# Tuning a minibinder against a DUF1653 protein

The target was a DUF1653 domain-containing protein from Candidatus Kaiserbacteria.

Target sequence: MIETLRENPKEVFKKGDLVKFKEGIDLTAFGSEFQAATAYRVLHFEHHDDEGGDAVWIGPNDMSPQDVEDFQPELAVELRQEKYKRVFPVATAHLRKVLN

Starting binder sequence: LSKKAKEYIEEQLERQEGPIKFIYKAGGKYKEKAEKALKEINRKLKDPDPRKHISRIMTLIAYLIVLYQEVKARQ

Computed backbone of the complex, before any changes:
Amino acid sequence: MIETLRENPKEVFKKGDLVKFKEGIDLTAFGSEFQAATAYRVLHFEHHDDEGGDAVWIGPNDMSPQDVEDFQPELAVELRQEKYKRVFPVATAHLRKVLN
Amino acid sequence: LSKKAKEYIEEQLERQEGPIKFIYKAGGKYKEKAEKALKEINRKLKDPDPRKHISRIMTLIAYLIVLYQEVKARQ
């Protein structure tokens, strides 16, 4: 089954969505090892009216539903739990949604 | 902040030192935006309770990555 990538001028990101990096993004700048061809799970969305605009915290798409549900950025950083070490915030400008 | 959280945030900022220098060499609006983001990060870290700002500090770091990519794309 071929996944259809959908681009929408007004993309809305929410917990549980699947995303991929847009083409041409230099992934070495991020704090985790990310891959251009891999889909990631949105764990948390942040709206900001100022610097940078919206961002989402993304992680591996094989995380348990409970770990996705329980994610809180402040706790993940404060405790540095192993299950959230591969989670990192990304500006929505660098991402596109993957349907499914 | 816990010791681990502080070390993690500092590590992420150190990772951006090269990109930040690259943005600064481009100057203009990009440099102004990066300076503002860094000032906001430092101000939030100085808050009496910086734990409530952790998410925003990290998303400001993500914004610096946006600025870096934009400067690279214009060259």

Every structure and every effect on binding described here came from computation, not from measurement.

## Around the target's acidic loop and central surface

We began with K36R, a replacement predicted to be neutral. In the binder's second helix, Lys36 had rested against the target's Glu51 and formed a salt bridge with it. Arginine kept the bridge, so either positive side chain seemed to serve.

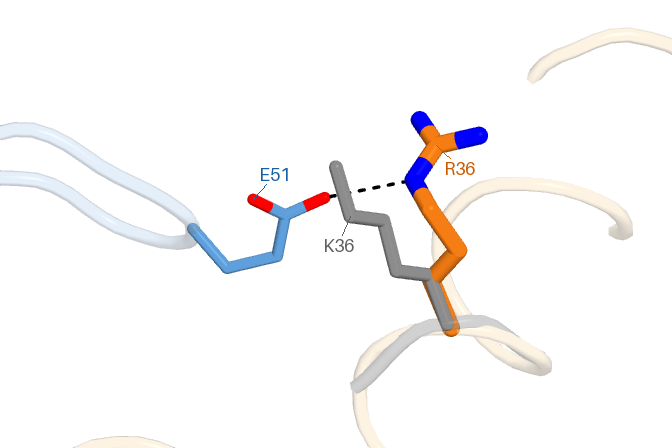
K36R beside the target's Glu51, with the old side chain in gray, the new one in orange and target residues in blue. In every panel, a dashed line is a polar contact in that particular model; the text follows the consensus of the predictions, so the two can differ.

Step two, S55K, was predicted to impair binding. Ser55, in the third helix, had hydrogen-bonded to the target's Glu46 and Trp57. Lysine traded those bonds for a salt bridge with the target's Glu74, while the binder's Arg56 left the target's His48. A small polar group apparently fitted better than a long charged one.

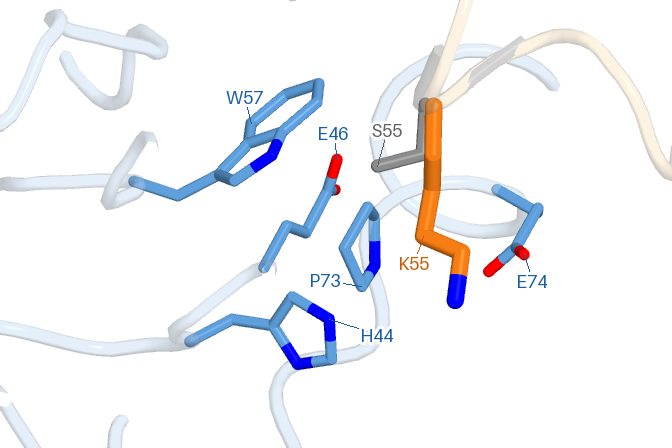
S55K with the target's Glu46, Trp57, Pro73 and Glu74.

With A62M+Q69Y, the design was less likely to bind, by the model. Both sites lay in the third helix. Ala62 had only grazed the target's Pro89, Val90 and Ala91, whereas methionine pressed against them and reached Ala55. Tyr69 kept glutamine's bond to the backbone of the target's Asp26 but exchanged contact with His94 for Ile25. Neither replacement could be blamed individually.

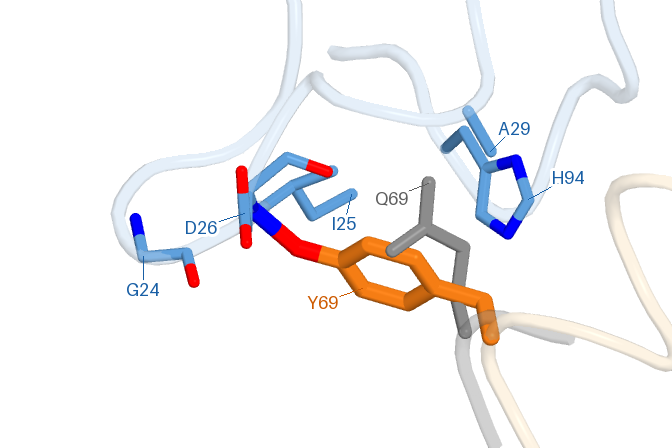
Q69Y with the target's Ile25, Asp26 and His94.

Next came Y63F, predicted to be harmless. Phenylalanine lay against the target's Glu51 and Gly52 just as tyrosine had, suggesting that the hydroxyl was dispensable. We stayed with the starting design.

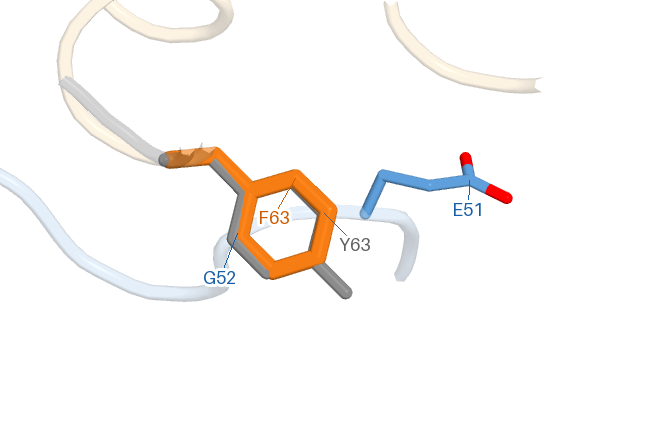
Y63F next to the target's Glu51 and Gly52.

S55E+Y63E was computed to be strongly unfavorable. The binder's Glu55 lost serine's hydrogen bonds and brought negative charge near the target's Glu46 and Glu74. Its Glu63 abandoned Glu51 and Gly52 for the target's Ile2. Repulsion from this acidic surface was a plausible cause, though we could not separate the two replacements.

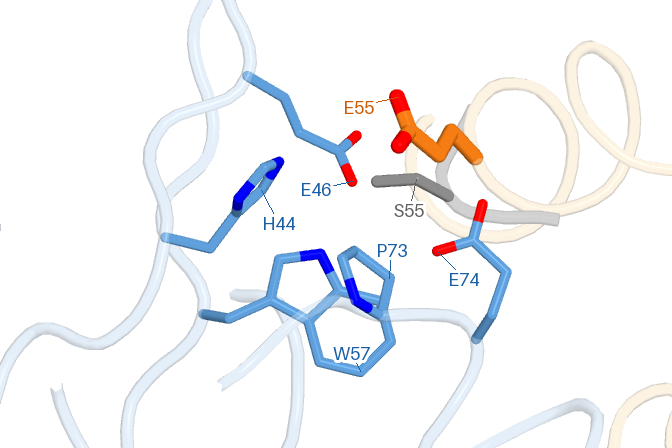
S55E among the target's Glu46, Trp57, Pro73 and Glu74.

The model rated R56K+A62E less likely to bind. Lys56 preserved arginine's salt bridge with the target's Asp50, but neither its contact with His48 nor its bond to the Glu51 backbone. The binder's Glu62 gained a bond to the backbone of the target's Ala91, yet placed a charge among the nonpolar Phe30, Pro89 and Val90. Either change might have been costly.

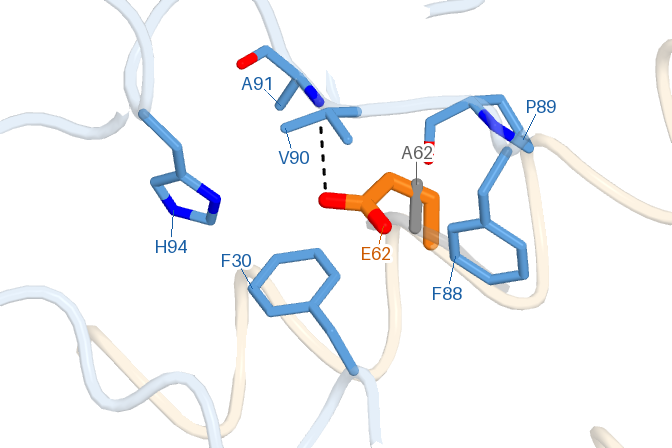
A62E with the target's Phe30, Pro89, Val90 and Ala91.

## The binder's first helix and its neighbors

Y8E, in step seven, was predicted to be highly deleterious. Tyr8 had lain across the target's Val77 and Arg80. Glutamate still touched both and even formed a salt bridge with Arg80, while the binder's Lys4 lost that arginine. Charge pairing seemed a poor substitute for a broad aromatic ring over a partly hydrophobic patch.

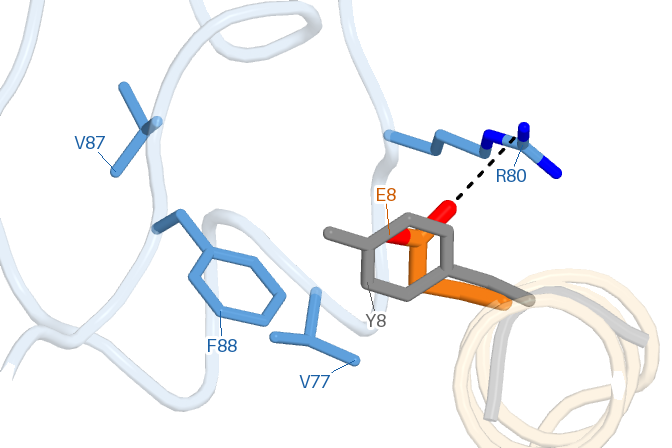
Y8E against the target's Val77 and Arg80.

We then tried F22L+V66A, which was predicted to improve binding. Position 22, in the first helix, made no lasting contact with the target as either residue. In the third helix, Val66 had leaned on the target's His94, and alanine merely brushed His94 and Ala91. Nearby, the binder's Ala62 settled against the target's Pro89, and Ile65 against Phe88. Less bulk may have let the helix sit closer, although the credit belonged to the pair. This became the working design.

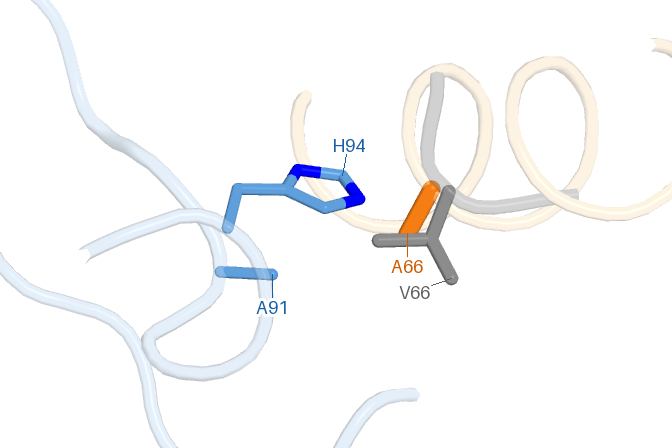
V66A near the target's Ala91 and His94.

Against that design, S2K was predicted to be neutral and was not retained. Ser2, in the binder's opening loop, had been hydrogen-bonded to the target's Glu78, which lysine hardly reached. Those bonds were apparently not essential.

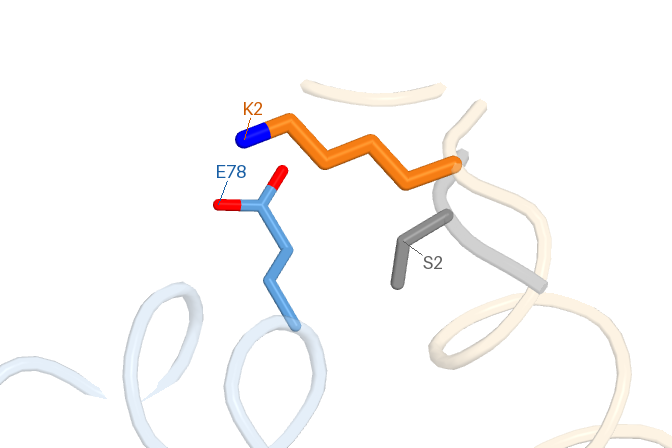
S2K beside the target's Glu78.

Step ten combined Q16F+R56Y and was predicted to be harmful. Phenylalanine could not reproduce the bond from the binder's Gln16 to the backbone of the target's Ala29. Tyr56 stayed against the target's His48, but offered Asp50 a hydrogen bond instead of a salt bridge and lost the Glu51 backbone. Both replacements gave up polar interactions, so either could have contributed.

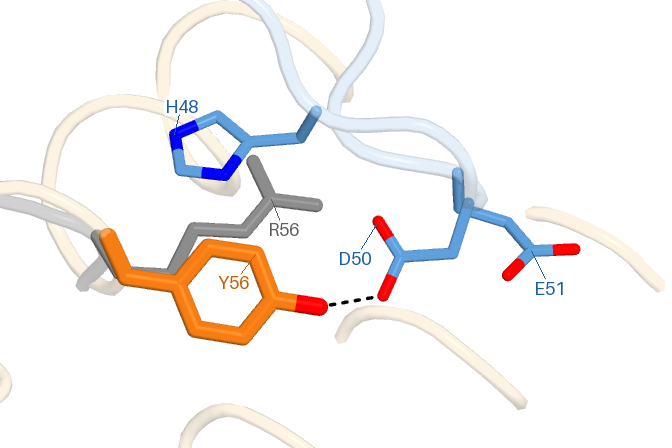
R56Y with the target's His48, Asp50 and Glu51.

L1M was computed to be favorable and joined the working design. At the binder's very tip, leucine and methionine alike only skimmed the target's Glu78. No new contact appeared to explain the gain.

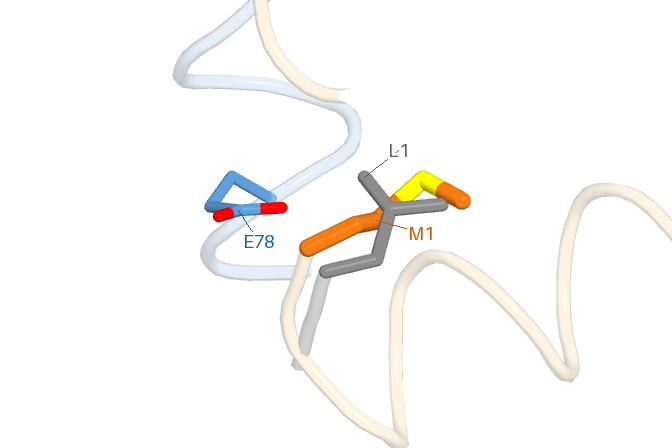
L1M near the target's Glu78.

## Close quarters along the binder's helices

After L60F, the design was far less likely to bind, by the model. Leu60, in the third helix, had lightly touched the target's Glu51, and phenylalanine found no stable partner. The binder's Arg56 lost the target's His48 and Asp50, and Thr59 lost Ala55, while the binder's Arg43 and Lys44 took over pairing with Asp50. Perhaps the ring disturbed how the helices sat together.

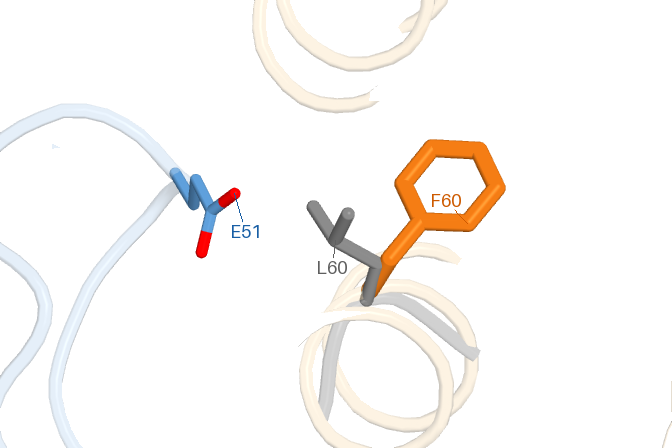
L60F near the target's Glu51.

A5V was predicted to impair binding severely. Like alanine, valine at this first-helix site lay against the target's Val77 and Glu78, but the binder's Ser2 lost its bonds to Glu78. Since S2K had shed such bonds harmlessly, the likelier problem was a branched side chain crowding a tight junction.

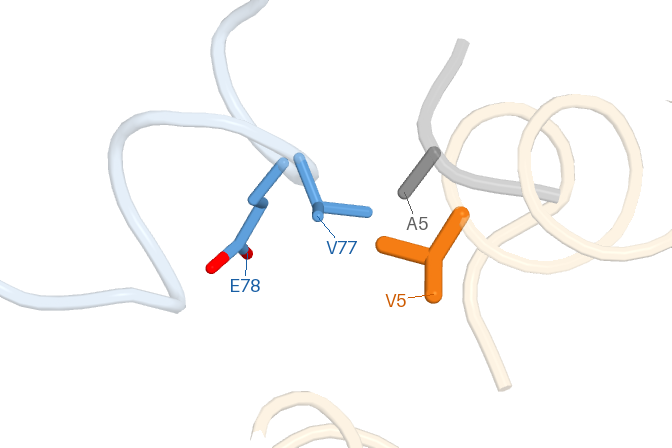
A5V against the target's Val77 and Glu78.

## The target's Asp26 region and the binder's ends

Step fourteen tested Q69Y alone, and it was computed to be unfavorable. Tyrosine kept the bond to the target's Asp26 backbone, added one to the Ala29 backbone and touched Phe30, but left Ile25. The binder's Tyr68 lost its bond to the target's Asp26, and Arg15 its bond to Thr28. The ring may have gained contacts at its neighbors' expense.

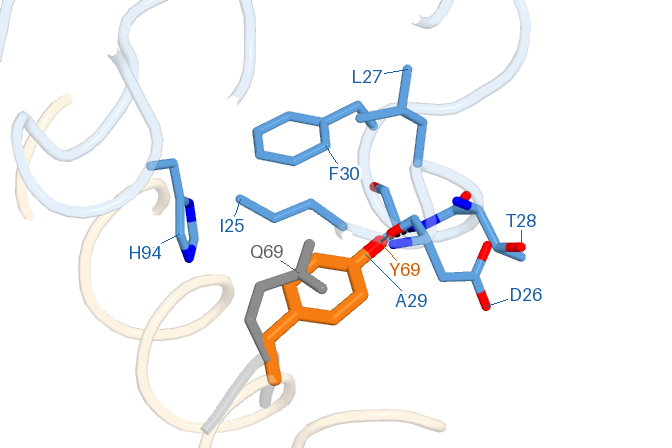
Q69Y with the target's Ile25, Asp26, Ala29, Phe30 and His94.

For S2H+R15Q, the predicted effect was deleterious. His2 lost serine's hold on the target's Glu78. Arg15, in the first helix, had bonded to the backbone of the target's Thr28 and Phe30, whereas the shorter glutamine only approached Gly31. The earlier tolerance of Lys2 cast suspicion on losing the arginine, without proving it responsible.

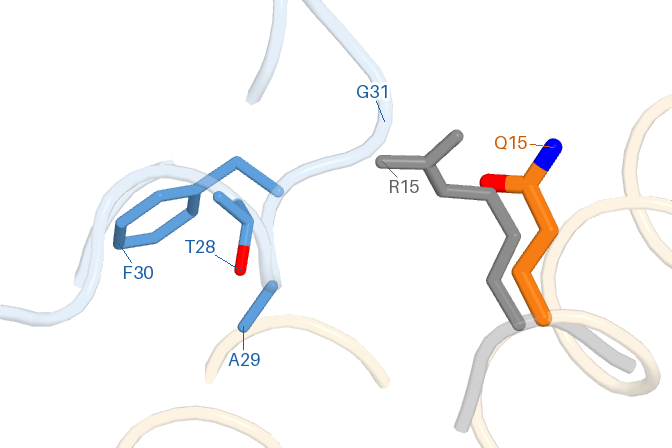
R15Q with the target's Thr28, Phe30 and Gly31.

M1Q was predicted to be harmful. Methionine had made glancing contact with the target's Glu78, and glutamine did so with Glu78 and Leu79. The binder's Ser2 again lost its bonds to Glu78, but these contacts gave no clear explanation.

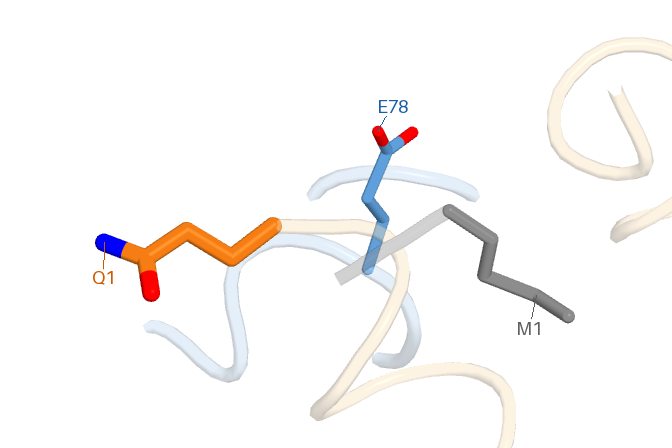
M1Q near the target's Glu78, with the old binder laid onto the new pose.

K72H left predicted binding essentially unchanged and was not carried forward. Lys72, near the end of the third helix, had formed a salt bridge with the target's Asp26, which histidine scarcely contacted. That peripheral bridge seemed to contribute little.

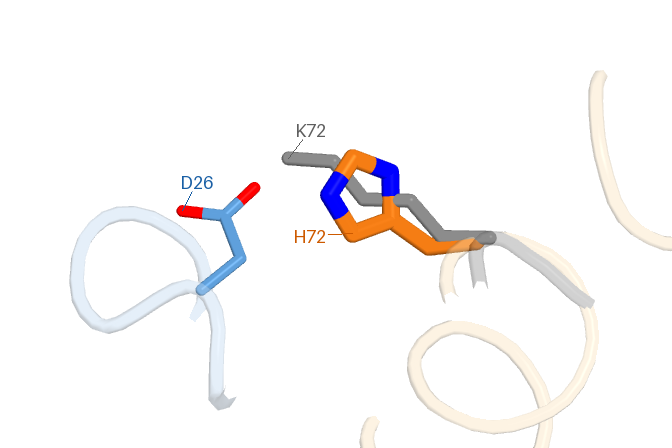
K72H beside the target's Asp26.

## What the predictions favored

The best design carried L1M+F22L+V66A. It was more likely to bind than the starting design, by the model, and its interface was predicted with confidence.

Final binder sequence: MSKKAKEYIEEQLERQEGPIKLIYKAGGKYKEKAEKALKEINRKLKDPDPRKHISRIMTLIAYLIALYQEVKARQ

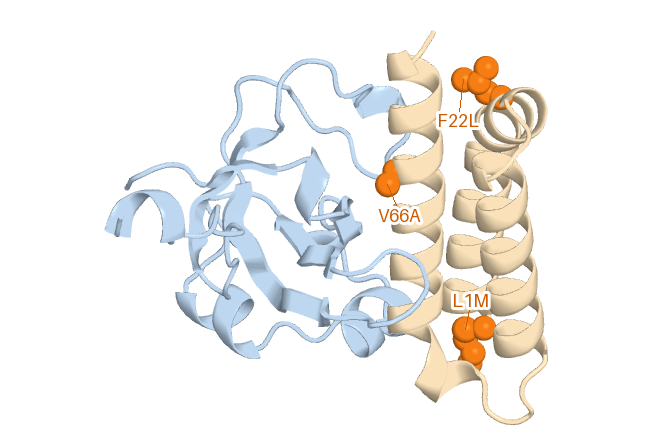
The whole final complex, with the target in pale blue, the binder in pale orange and side chains that differ from the start as orange spheres.

The predictions favored a close fit from the binder's first and third helices. Against the target's Val77, Glu78 and Arg80, that meant a small Ala5 and an aromatic Tyr8. At the center, it meant a small polar Ser55 facing the target's Glu46. The binder's Met58 covered the target's Trp57, Phe88 and Pro89, and Ile65 covered Ala29 and Phe30, though neither was varied.

Toward the target's acidic loop, the favored designs kept Arg56 and an aromatic ring at 63. The binder's Arg15, Gln16 and Gln69 supplied hydrogen bonds to the target backbone between Asp26 and Phe30. The preferences for Arg15, Gln16, Leu22, Arg56 and alanine at 62 and 66 rested on paired replacements and were less certain. Methionine was preferred at 1 for unclear reasons, while 2, 36 and 72 each tolerated a substitute.

The predictions argued against extra bulk at binder positions 5, 60 and 69, long charged side chains at 55, and trading the ring at 8 for a salt bridge. For this target, they favored side chains that fitted the available space over those that simply added contacts.